# Reshaping a minibinder interface with TM_0983

The target is the bacterial putative sulfur carrier protein TM_0983: MAKYQVTKTLDVRGEVCPVPDVETKRALQNMKPGEILEVWIDYPMSKERIPETVKKLGHEVLEIEEVGPSEWKIYIKVK

The starting design is an 86-residue minibinder: SPPLSEADREELRAFFREYRDIFLRHFGLKGDADLDALAEEVVEGADKLVLELVLFVQENFGDDEAAFVDGMRGVIAFMRRRAAQQ

The predicted pose of the binder on its target:
Amino acid sequence: MAKYQVTKTLDVRGEVCPVPDVETKRALQNMKPGEILEVWIDYPMSKERIPETVKKLGHEVLEIEEVGPSEWKIYIKVK
Amino acid sequence: SPPLSEADREELRAFFREYRDIFLRHFGLKGDADLDALAEEVVEGADKLVLELVLFVQENFGDDEAAFVDGMRGVIAFMRRRAAQQ
């Protein structure tokens, strides 16, 4: 069973600042309240920067899941 | 992707002029002609996404030279990878 009912997955592994932050912002702009975005990252600073961007936009970070060495999934609920 | 307006293209050129000294110090550029060539590469390759990337770097790292350099290297690398995948 999946932990979250993910509406959209954004894979930004292999990308570095500022691409993961901007792509996450763009993905959220096209989503509706209550939907969940899953963001795959492998750039350590994105683990800090994406949540800050998301919170500034008024959305909720549900979890940052470590899924391997230097790989994370960030789950974001659109408000 | 929609192409940039001429106003957006001039905004990108102005951005390179504003941060001229940082670009000259860190991007292997030998002078203003090299900077102009880099600026035109970005302008010619840019769409709305690239403009957003540049503006994000300026807004968030304009006062932090190391972060600015890392961010702009990321933008240029992204553009070049995308161009190579045509």

The site centres on a target loop bearing E15, C17 and P18, and the following helix with V19, D21, V22, E23 and R26. Proline and the valines form a nonpolar patch with a charged rim, and target M45, R49, T53 and K56 lie alongside.

Binder helix 3 lays L49, L53, F56, V57 and F61 across this surface, while helix 4 adds V75 and F78. Salt bridges join binder E52 to target R26 and binder R81 to target E15. All structures and binding outcomes here are computed predictions, not measurements.

## 1. K48->S + A67->M

K48->S + A67->M is a predicted gain for binding over the start, and becomes the working design. In helix 3, lysine and serine at 48 both only graze target R26, while position 67 in helix 4 makes no lasting contact either way. Removing a positive charge near the arginine may help, but neither mutation is tested alone.

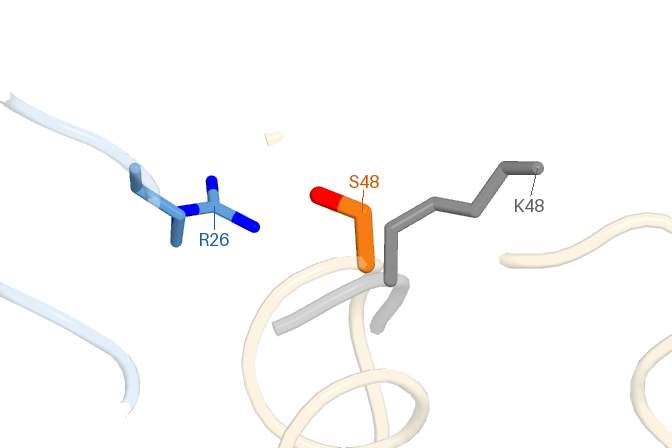
K48->S beside target R26, with the old side chain gray, the new one orange and target residues blue. Only one of the repeated predictions is pictured each time, with dashes for its possible hydrogen bonds; some don't hold up in repeat predictions, and the text doesn't count them.

## 2. L53->M

The computed effect of L53->M on binding is neutral, so leucine stays. Methionine covers the same target residues, P18, V19 and V22. This central position apparently accepts another flexible, nonpolar side chain of similar size.

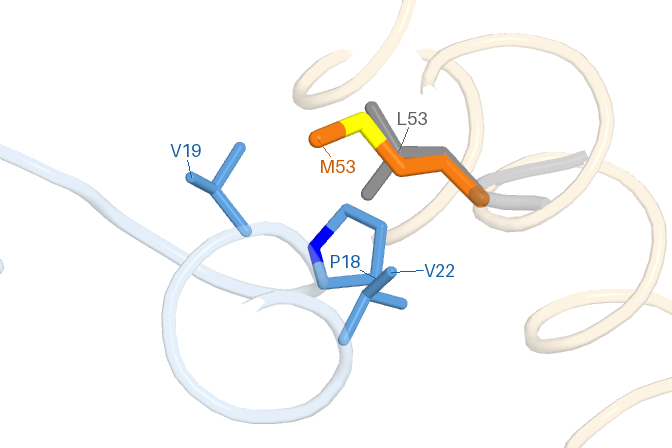
L53->M with target P18, V19 and V22.

## 3. D70->P

With D70->P introduced, predicted affinity holds steady, and the mutation is not kept. Aspartate and proline alike just brush target C17 from helix 4. Proline often disturbs a helix, but no cost to binding shows here.

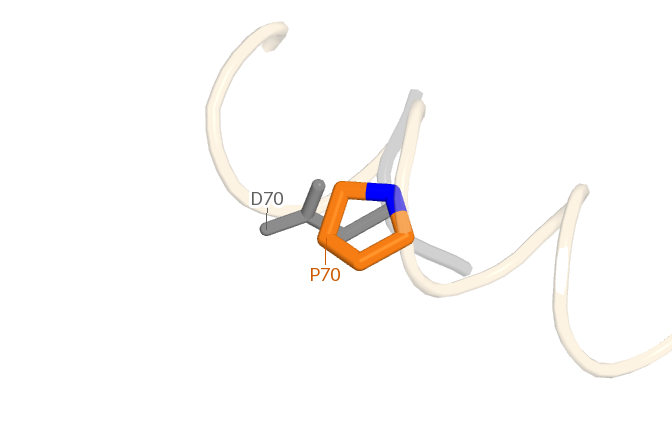
D70->P, with no target residue close enough to draw.

## 4. F61->E + F78->M

Relative to the working design, F61->E + F78->M greatly weakens the modelled association. Binder F61 normally rests against target C17 and R49, and F78 against target E15 and V19. The variant cannot be placed reliably, so its contacts are unknown. Losing aromatic rings at both ends of the patch is a plausible cause, though their shares cannot be separated.

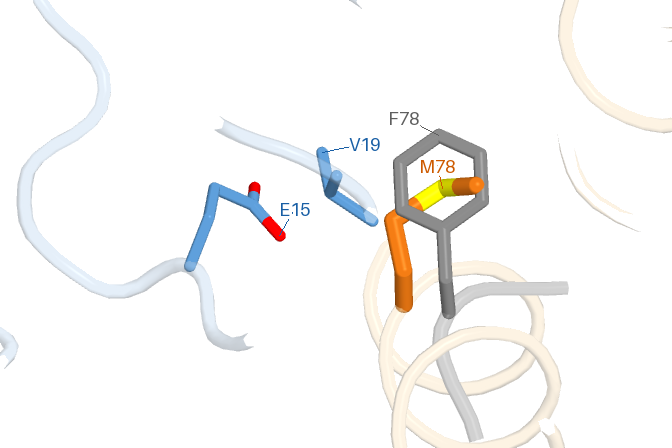
F78->M with target E15 and V19.

## 5. E52->D

E52->D improves predicted binding and is carried forward. The shorter acid gives up packing against target V22 and R26 but retains the salt bridge to R26, and binder S48 gains a hydrogen bond to that arginine. Aspartate probably lets R26 settle where both binder residues can reach it.

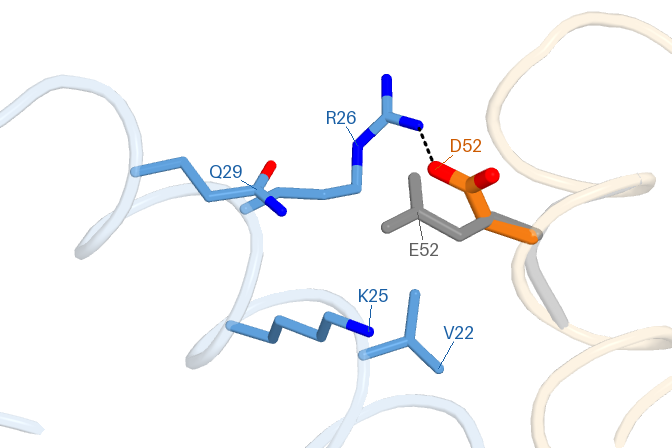
E52->D with target V22, K25, R26 and Q29.

## 6. H26->N + L53->M + V75->A

The effect of H26->N + L53->M + V75->A on computed binding is neutral, and the working design stands. Binder position 26, in helix 1, has no steady target contact before or after. M53 preserves leucine's contacts, and A75 still reaches target P18 as valine does, which fits the unchanged result.

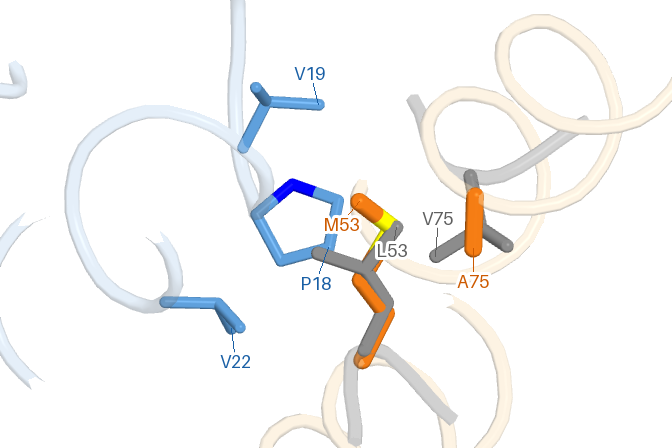
L53->M and V75->A with target P18, V19 and V22.

## 7. L53->Y + V57->F + G71->K

With L53->Y + V57->F + G71->K, predicted affinity falls sharply. In the working design, L53 and V57 both press against target P18, while G71 in helix 4 skims C17 and P18. No dependable arrangement emerges for the variant. All three replacements are larger, so crowding around the proline seems likely, although no single mutation can be blamed.

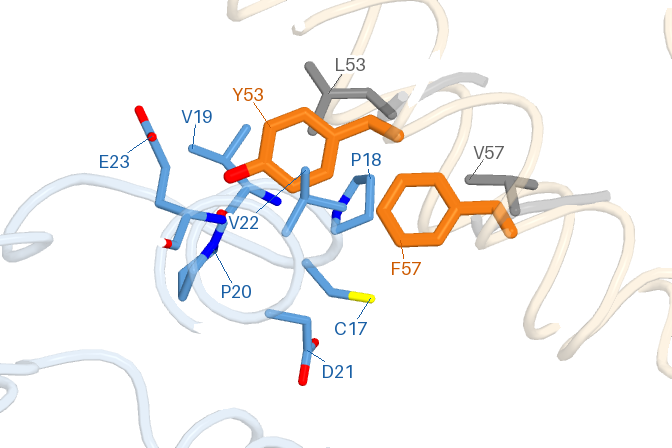
L53->Y and V57->F laid onto the earlier design's pose, with target residues C17 through E23.

## 8. H26->N

Compared with the working design, H26->N does not alter the modelled association and is set aside. Neither histidine nor asparagine engages the target from this helix 1 position, just as in variant 6.

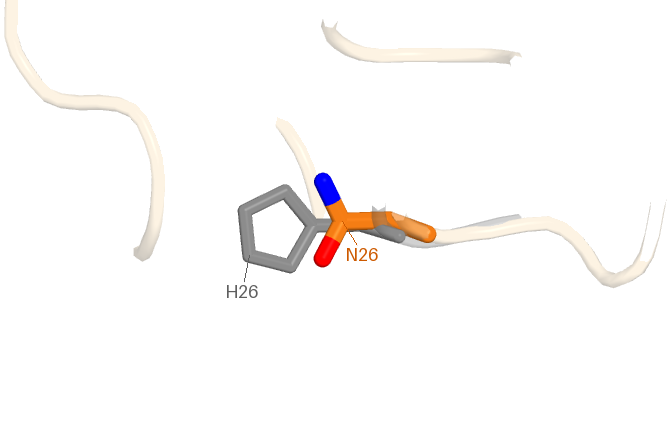
Binder H26->N, with no target residue near enough to show.

## 9. L53->M + G62->E

L53->M + G62->E is predicted to be binding-neutral, and neither is adopted. Methionine again takes over leucine's packing against target P18, V19 and V22. Binder position 62 lies in a loop and finds no stable partner on the target as either glycine or glutamate.

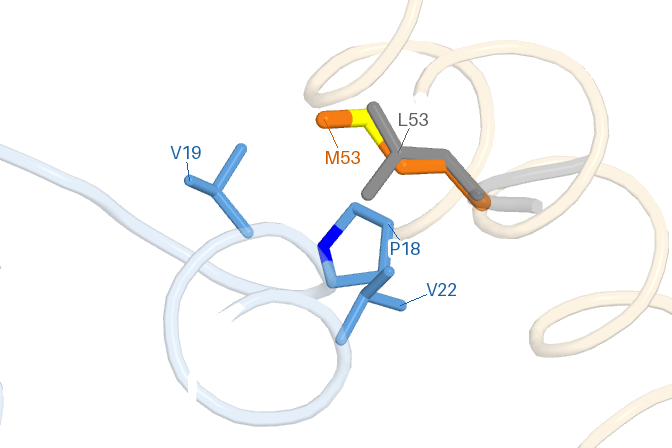
L53->M beside target P18, V19 and V22.

## 10. L49->V + D52->S + F78->L

The computed effect of L49->V + D52->S + F78->L is severely detrimental. Beforehand, binder L49 lies against target E23 and R26, D52 pairs with R26, and F78 covers E15 and V19. Afterwards, the binder has no convincing placement. Shrinking two packing residues while removing the acid may strip too much from the rim at once.

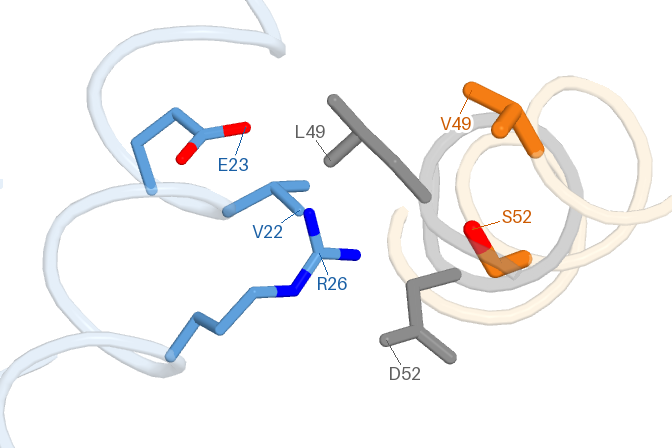
L49->V and D52->S with target V22, E23 and R26.

## 11. G62->E

With G62->E alone, expected affinity is essentially unchanged, so glycine remains. Neither residue holds a target contact from this loop, and the added charge appears as harmless as in variant 9.

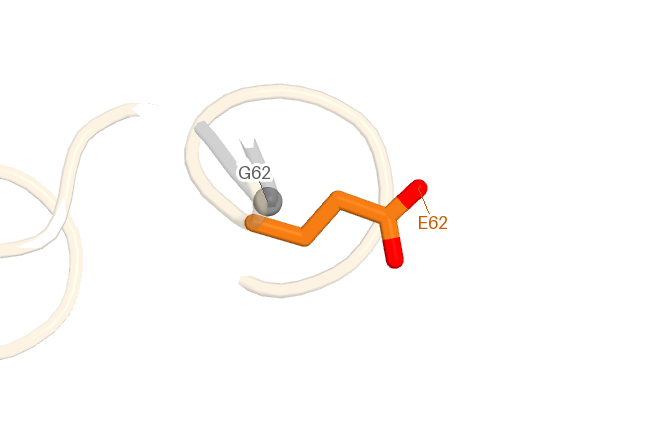
G62->E, with no target residue within drawing range.

## 12. D52->Y + F56->Y + F78->Y

Against the working design, D52->Y + F56->Y + F78->Y weakens the predicted association drastically. The original residues supply the salt bridge to target R26, the F56 ring over target P18, D21 and V22, and the F78 ring over target E15 and V19. The new complex is too uncertain to read. Tyrosine at 52 cannot replace the charge, and hydroxyls on the other rings may be hard to bury, but these remain inferences.

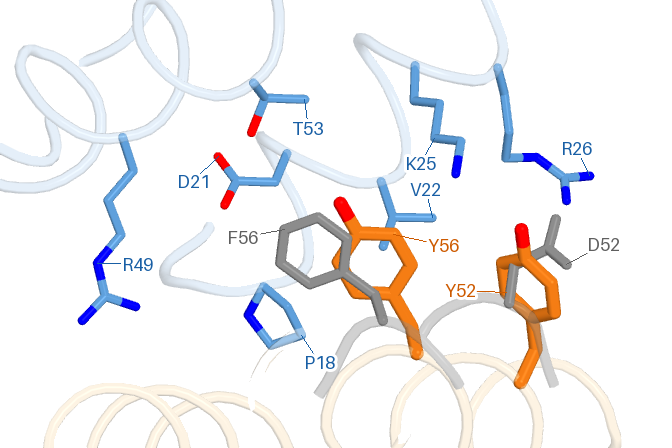
F56->Y and D52->Y with target residues including P18, D21, V22 and R26.

## 13. L49->R

L49->R is a large loss for predicted binding. Leucine packs against both target E23 and R26. Arginine keeps the E23 contact and even forms a salt bridge there, but it brings positive charge close to R26, which loses its hydrogen bond with binder S48. Repulsion and disruption around R26 seem to outweigh the new ion pair.

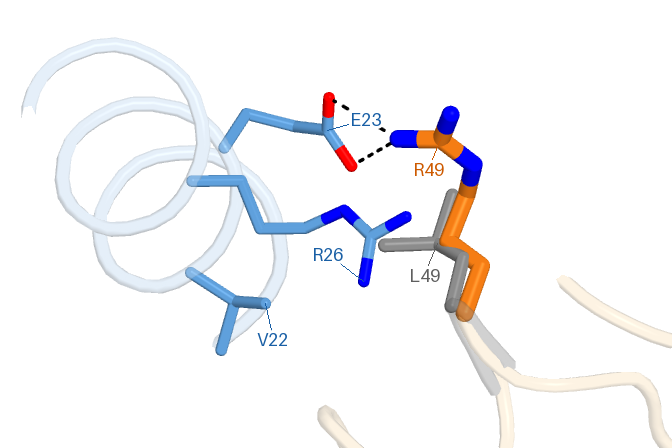
Binder L49->R with target V22, E23 and R26.

## 14. P2->E + S5->T + V75->A

The modelled effect of P2->E + S5->T + V75->A is favorable, and all three enter the working design. Positions 2 and 5, in the binder's N-terminal loop, make no steady target contact before or after, yet neighboring S1 gains a hydrogen bond to target R26. A75 retains valine's contact with target P18.

A repositioned terminus could explain the gain, particularly as V75->A also appears in neutral variant 6. Still, none of these mutations is isolated.

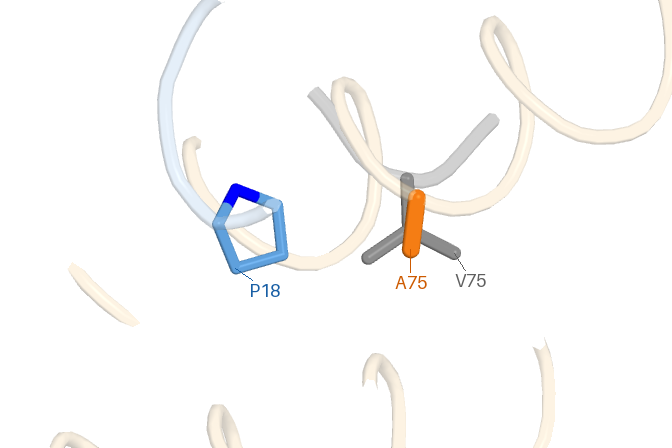
V75->A with target P18.

## 15. D70->T + G74->Q + F78->W

With D70->T + G74->Q + F78->W in helix 4, predicted affinity falls, and the variant is dropped. T70 loses aspartate's glancing contact with target C17. Q74 packs against target V16, where glycine only skims C17 and P18. W78 keeps target V19 but loses E15, and binder A75 no longer rests on P18. The added bulk may shift the helix away from the proline.

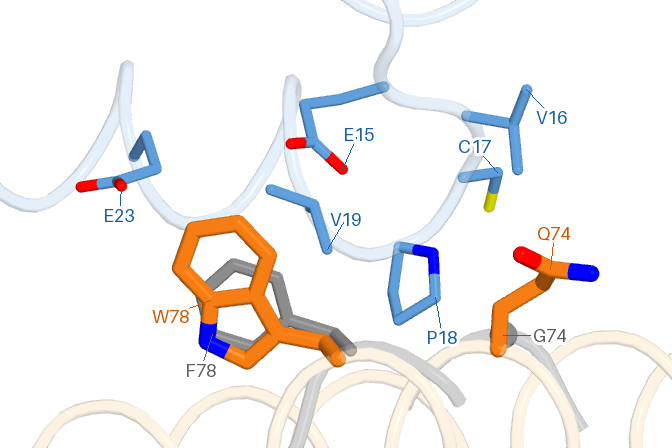
F78->W and G74->Q with target E15 through V19, and E23.

## 16. S1->W + F56->V

Relative to the working design, S1->W + F56->V greatly weakens the computed association. Binder S1 ordinarily hydrogen-bonds to target R26, and F56 spans target P18, D21 and V22. The variant yields no trustworthy binding geometry. Valine is probably too small to fill the ring's place, though replacing the terminal serine may also contribute.

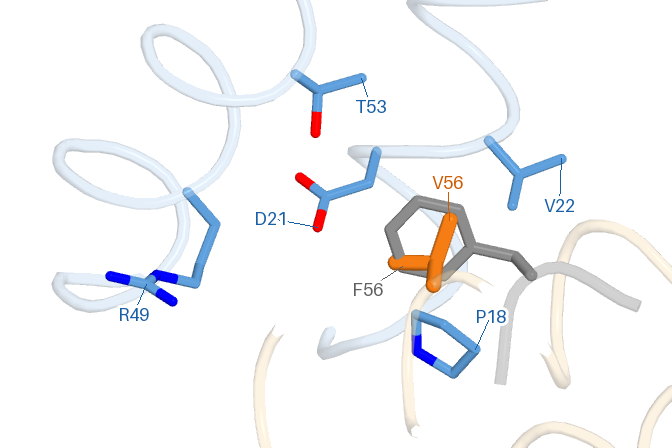
F56->V with target P18, D21, V22, R49 and T53.

## The final design

The best design is variant 14, which carries P2->E + S5->T + K48->S + E52->D + A67->M + V75->A and is predicted to bind far better than the start, with a confidently modelled interface.

Its sequence is: SEPLTEADREELRAFFREYRDIFLRHFGLKGDADLDALAEEVVEGADSLVLDLVLFVQENFGDDEAMFVDGMRGAIAFMRRRAAQQ

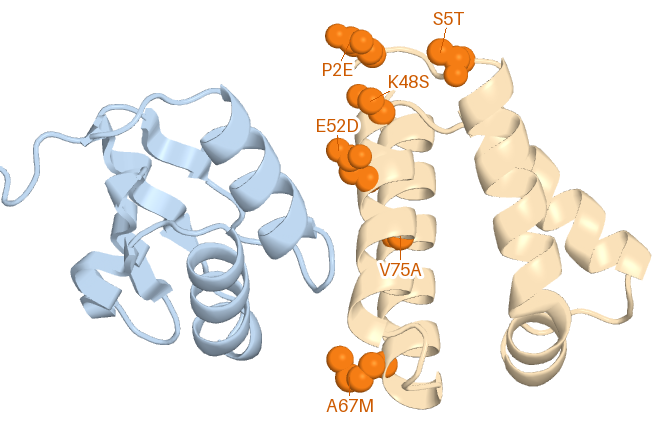
The final complex, with the target pale blue, the binder pale orange and side chains that differ from the start as orange spheres.

## What this target wants

The predictions favor a closely fitted nonpolar cover for target P18, V19 and V22: leucine or methionine at binder position 53, with F56, V57 and a small residue, alanine or valine, at 75. Binder F61 and F78 flank this core, and R81 pairs with target E15. Every variant that replaces one of these phenylalanines fares worse, though always alongside other mutations.

Around target R26, they favor an acid and small polar partners: aspartate over glutamate at binder position 52, serines at 48 and 1, and leucine at 49 for packing. The clearest thing to avoid is arginine at binder position 49, even with target E23 available to pair with it. The combined mutations also argue against piling bulky side chains around target P18.